Designing a minibinder against a hemerythrin domain protein

A methionine stands at one edge of the site considered here, on a helix that continues through an arginine, alanines and a glycine. A second helix and a short loop complete the surface. The target is a hemerythrin HHE cation binding domain-containing protein from Burkholderiaceae, and the binder is a helical miniprotein of 63 residues.

Target sequence: MSLTTILKGEHQEIFRLLEACRDLGLTDAGRAKLKEAKALVMAHLAREDRSLYPQMQQHAVTKDLATSYASEMKGISQEVLTFFDSLERGKTGMDFARQMGAAIVHLRQRMTREEIRLYPAFDQHCA

Starting binder: QKWTPADLRLYFEAFRYHLRLRRRLKELVRSGAEPGELRRVYREYQDIYAFLRFFPPKNARSQ

The two are predicted to dock like this:
């Protein structure tokens, strides 16, 4: 199984967990699903940092793309961590809603862009 | 699984706020507001909209 196939599978599982939370609502069970999603997101980002980005940064063709995505990922990681920290503290209210929305939007946009641009470039030049 | 009363209140508060943000964006566009203010309101609109779409109350979910 290729690295990008593994990474896409992690995307699917992350959103499966988020869909399960959506079906459960903001209950204790739904919040537990969000914590499972957090663990998978962190492991996914670590796999990219360990296995994807270093290889792309060794090739002139993919280096600039990888650098751009890695930089953008730092911002998204901070937003995701802020949301999960609020969840773990039992926060609610409008600030929590904003943080949840931001995390979901940017995570989905990022993962879509990875599958359309980043992962195909890896497969073409680094696999 | 059922929503708590607090979660339902948050959802409906966010829905009303979403409507206010949408109206504010239309006003800012018509008035030619500064780009920075427009970006801040648009970002908040997107974030609240994503929250509403992802975690609707069971009875309010789109069919």

All structures and binding effects described here are computed predictions, not measurements. Each variant is built from and compared with the reference, meaning the best design so far, which at first is the starting binder. Changes always name binder residues.

Please excuse the basic question, but what does L10F do to affinity for the target? It is predicted to reduce it. L10, on the binder's first helix, packs against the target's G93. With phenylalanine there, the binder has no reliable pose, so its contacts cannot be read. The ring may be too bulky so close to the target's backbone. Leucine stays.

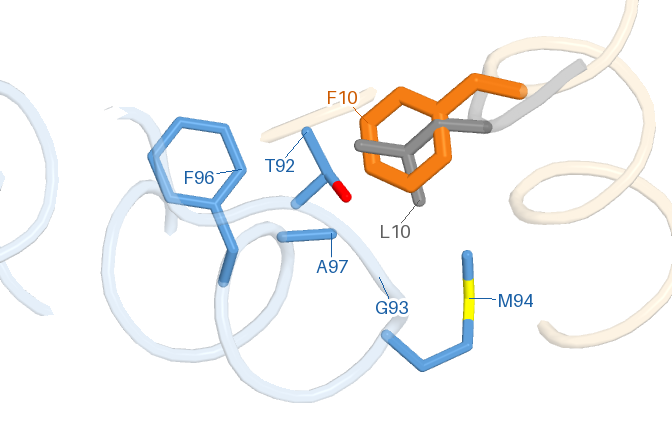
L10F near the target's G93, M94 and A97, with the old side chain in gray, the new one in orange and target residues in blue. Dashes in these pictures mark polar contacts in a single prediction; only those that persist from model to model count as bonds in the text.

Is F55L favourable or unfavourable for binding? Neither; the prediction looks neutral. F55, on the second helix, rests against the target's C21, L26, L34 and M100. Leucine keeps L26 and picks up G25, while the binder's L10 and E13 gain contact with the target's M94. These gains may offset the loss of the ring. The reference keeps F55.

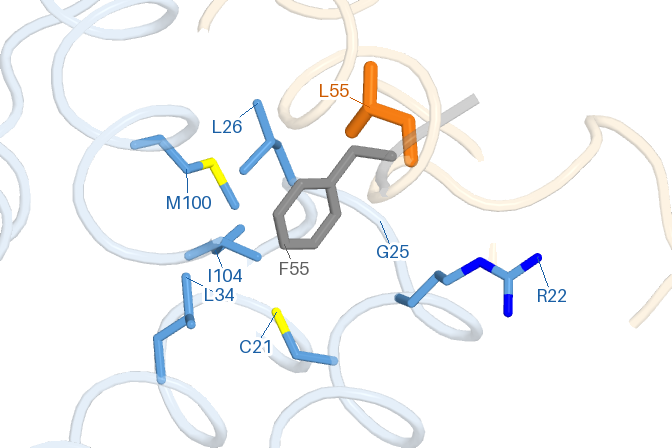
F55L with the target's C21, G25, L26, L34 and M100.

Any binding benefit from F51V? None. It is a predicted liability. F51, in the second helix, lies against the target's nonpolar L26, A97 and M100, and with valine no dependable pose emerges. Valine is also nonpolar, but is probably too short to span this patch. F51 is retained.

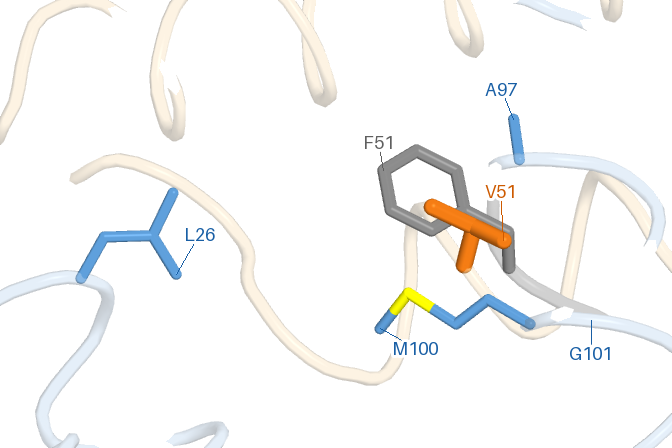
F51V with the target's L26, A97, M100 and G101.

Would you be able to tell me whether E44D, Q46V and D47G together damage the interface? No, they are predicted to benefit binding. All lie in the second helix. D44 preserves the packing and salt bridge that E44 made with the target's R98, and V46 settles onto the target's V105, which glutamine only grazed. D47 pressed against the target's A102, whereas glycine just brushes A97, R98, G101 and A102.

Elsewhere, the binder's L10 reaches the target's A97 and its I48 reaches M94, although W3 loses its packing on the target's G25 and L26, and D7 its salt bridge to R31. Closer nonpolar packing may explain the gain, but no single change can take the credit. This variant becomes the reference.

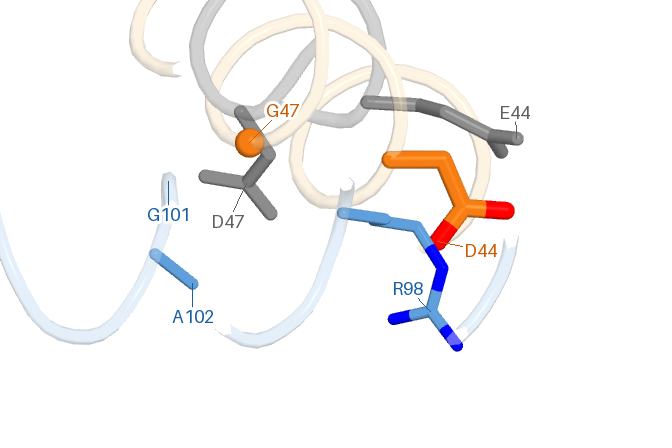
D47G and E44D with the target's R98, G101 and A102.

With Y17E, is binding tightened or loosened? Greatly loosened, by the look of the model. Both tyrosine and glutamate at this first-helix position touch the target's M94, and the binder's L10 slips off the target's A97. Methionine pairs well with aromatic rings, so a charged carboxylate is probably a poor substitute even with the contact intact. Y17 stays.

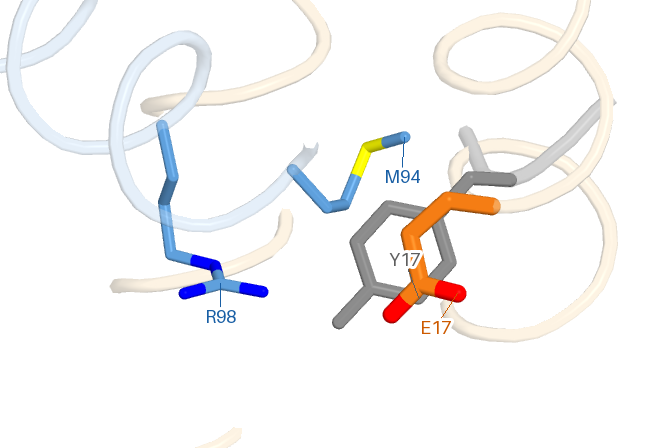
Y17E with the target's M94 and R98.

What does L10F do to affinity in the current reference? It reduces predicted affinity here too. This time there is a pose to read: phenylalanine touches the target's G93, M94 and A97, just as leucine does, but the binder's I48 loses contact with the target's R98. The larger ring finds no new partner and may disturb the neighbouring helix. The change is dropped.

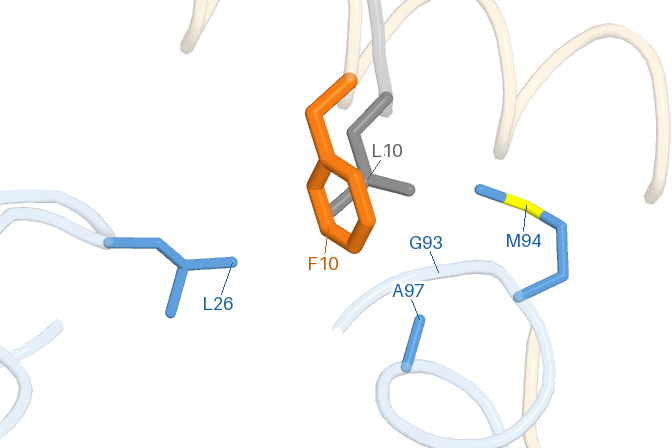
L10F with the target's L26, G93, M94 and A97.

Is G47Q favourable or unfavourable for binding? Unfavourable, in the prediction. Where glycine only skims the target's helix, glutamine packs against its G101 and A102, and the binder's L10 loses the target's A97. A side chain here may prop the helices apart, which would fit the earlier gain when aspartate was removed alongside other changes. G47 remains.

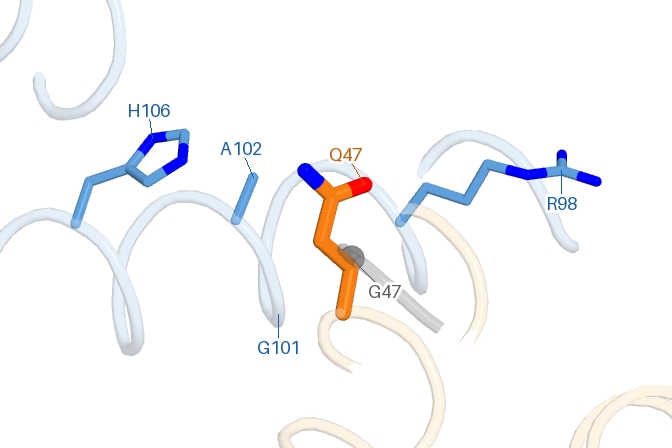
G47Q with the target's R98, G101, A102 and H106.

Any binding benefit from P56R? Yes, a predicted benefit. P56, in the loop after the second helix, grazes the target's R22, while arginine makes no lasting contact. The binder's L10 also loses the target's A97, so that loss need not be costly in itself. The contacts do not explain the gain, though removing proline may let the loop relax. R56 joins the reference.

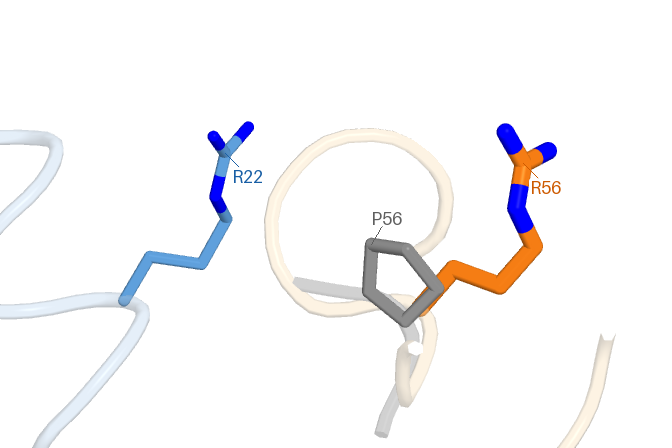
P56R beside the target's R22.

Would you be able to tell me whether F54Q damages the interface? Yes, binding is predicted to suffer badly. F54, late in the second helix, covers the target's L18, R22, M100 and I104. Glutamine still touches R22 and I104 and forms a hydrogen bond to the backbone of L18, but the pose shifts and the binder's F55 leaves the target's R22. The new bond apparently cannot replace a ring fitted to this largely nonpolar surface. F54 is kept.

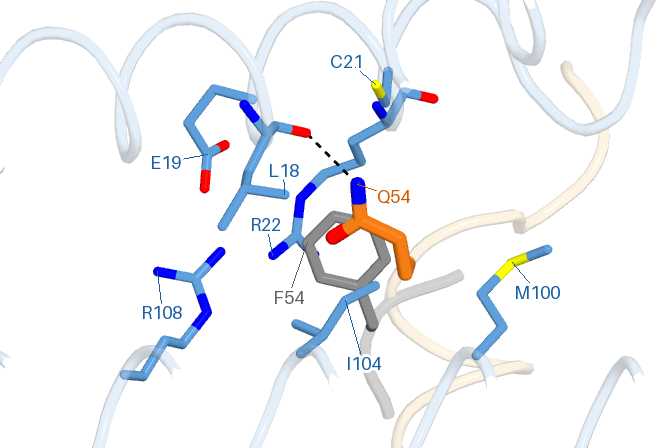
F54Q with the target's L18, R22, M100 and I104.

With L10K, is binding tightened or loosened? Sharply loosened, the prediction suggests. Leucine sits against the target's G93 and M94, and lysine leaves the binder without a trustworthy pose. Neither target residue can balance a positive charge. Together with the phenylalanine results, this suggests a need for a nonpolar side chain of moderate size. L10 stays.

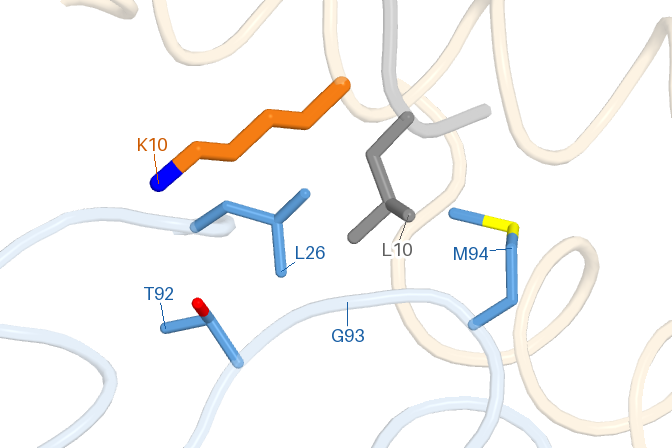
L10K with the target's L26, G93 and M94.

What do E13D, R43Y and F54W together do to affinity? They are predicted to reduce it greatly. Position 13 only grazes the target's M94 before and after, and tyrosine at 43 gives up arginine's faint contact with the target's E79. Tryptophan at 54 keeps the target's L18, R22 and I104 and reaches E19 and R108, but leaves M100. The binder's L10 also loses the target's M94. The larger ring may fit poorly, but the blame cannot be assigned to one change. None is kept.

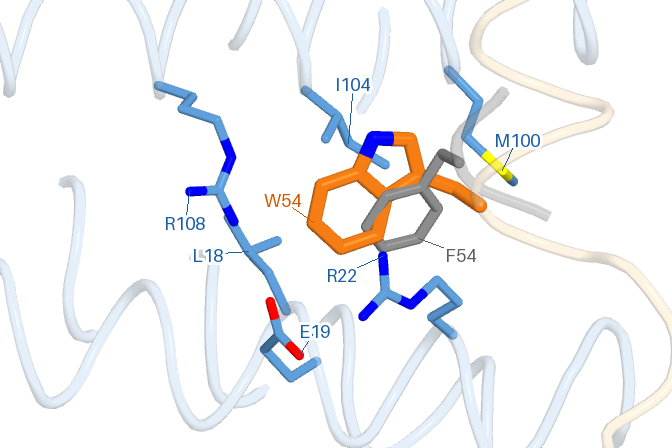
F54W with the target's L18, E19, R22, M100, I104 and R108.

Is F51E favourable or unfavourable for binding? Strongly unfavourable, as modelled. The ring that covered the target's L26, A97 and M100 is gone, and no credible pose is found. Glutamate would bring a charge into a nonpolar patch. Since valine also did worse, both size and nonpolar character seem to matter. The reference keeps F51.

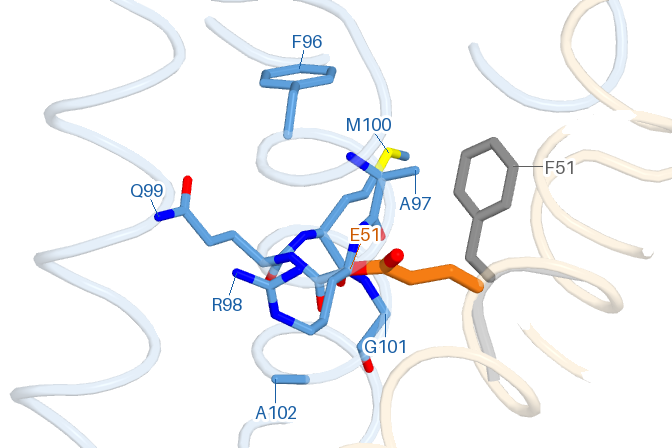
F51E, laid onto the earlier design's pose, with the target's A97, M100 and G101.

Any binding benefit from Q1Y, K2R and Y17I together? None. They are a large predicted liability. The first two positions, in the binder's opening loop, lose their light contacts with the target's stretch from R22 to L24. Isoleucine at 17 still touches the target's M94, and the binder's E13 gains contact with that methionine while I48 loses it. Removing the Y17 ring is a plausible cause, given Y17E, but this variant does not isolate it. All three are discarded.

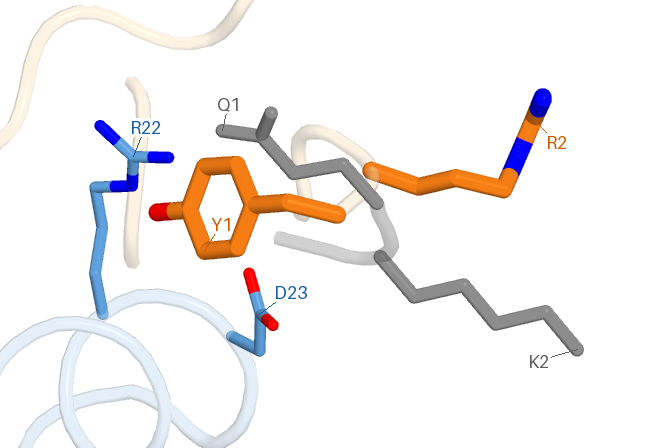
K2R and Q1Y near the target's R22 and D23, with the old binder laid onto the new pose.

Would you be able to tell me whether W3I, A50G and F51L together damage the interface? Yes, predicted binding suffers severely. In the reference, W3 brushes the target's R22 and G25, A50 sits on its G101, and F51 covers its L26, A97 and M100. With all three side chains made smaller, the pose is too uncertain to interpret. Losing F51 fits the earlier results there, although the other changes may contribute. The reference stands.

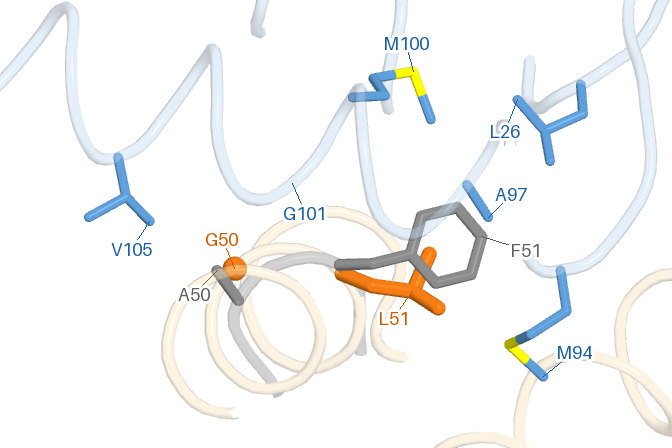
F51L and A50G with the target's L26, A97, M100, G101 and V105.

With Q1N, is binding tightened or loosened? Tightened, going by the prediction. Asparagine shortens the binder's first side chain while keeping its amide. Both residues only graze the target's R22 and D23, so the contacts offer no explanation. N1 is carried forward.

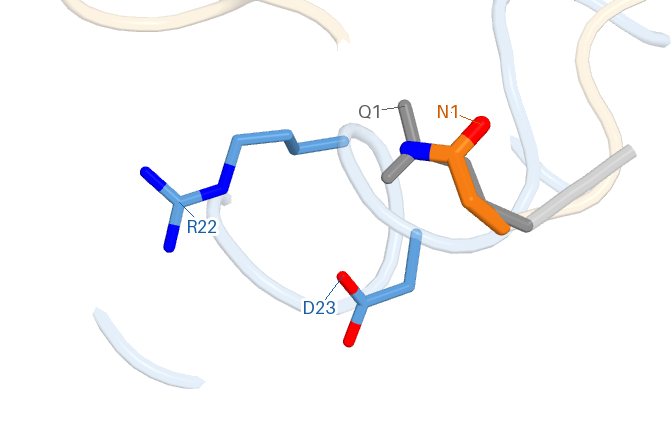
Q1N with the target's R22 and D23.

What does R53E do to affinity for the target? It is predicted to raise it. Neither residue at this second-helix position holds a steady contact with the target, but the binder's D7 gains a hydrogen bond to the backbone of the target's L26. The effect is probably indirect, perhaps through easing repulsion within an arginine-rich binder. E53 enters the reference.

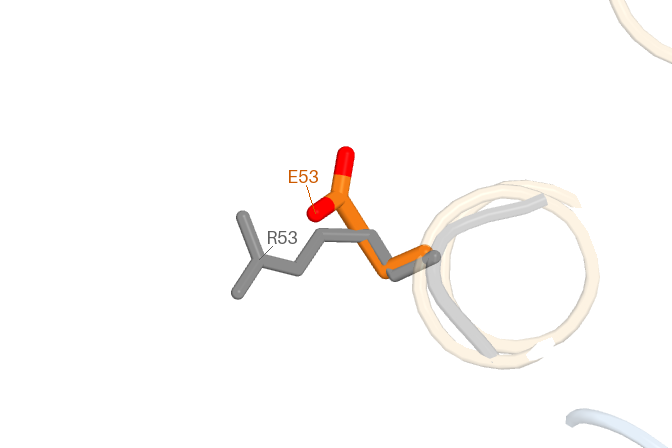
R53E, with no target residue close enough to be drawn.

Is A50G on its own favourable or unfavourable for binding? Unfavourable, by the model's account. Alanine packs against the target's G101, while glycine only skims G101 and V105. The binder's W3 and D7 lose their hydrogen bonds to the target's backbone at R22 and L26, and F54 trades the target's E19 for M100. The methyl group probably fills the space over G101 and steadies the binder's helix. A50 stays.

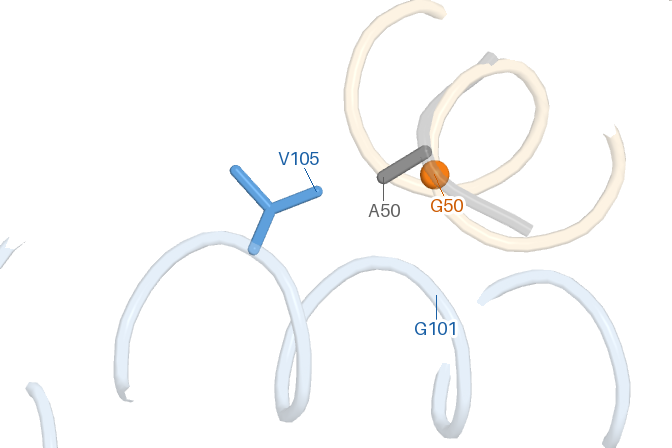
A50G with the target's G101 and V105.

The best design overall carries Q1N, E44D, Q46V, D47G, R53E and P56R. It is predicted to bind far better than the starting binder, and its interface is modelled with confidence.

Final binder: NKWTPADLRLYFEAFRYHLRLRRRLKELVRSGAEPGELRRVYRDYVGIYAFLEFFRPKNARSQ

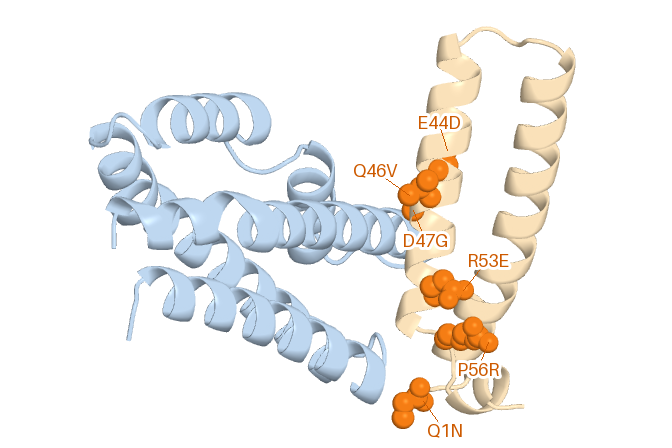
The whole final complex, with the target in pale blue, the binder in pale orange and side chains that differ from the start as orange spheres.

For this target, the predictions favour a nonpolar core on the binder's second helix, with F51 over the target's L26 and A97, and F54 over its L18, R22 and I104. Position 55, against the target's L26 and M100, accepts phenylalanine or leucine. Around the target's M94, they favour leucine at binder position 10 and tyrosine at 17, with I48 packing alongside.

Facing the target's G101 and A102, small binder residues do best: glycine at 47 and alanine at 50. Nearby, D44 pairs with the target's R98 and V46 covers its V105, though these were favoured only as part of a group. N1, E53 and R56 also improve predicted binding, for reasons their own contacts leave unclear. The predictions argue against charge at binder positions 10, 17 and 51, extra bulk at 10 or 47, removing the methyl group at 50, and giving up the phenylalanine at 51 or 54.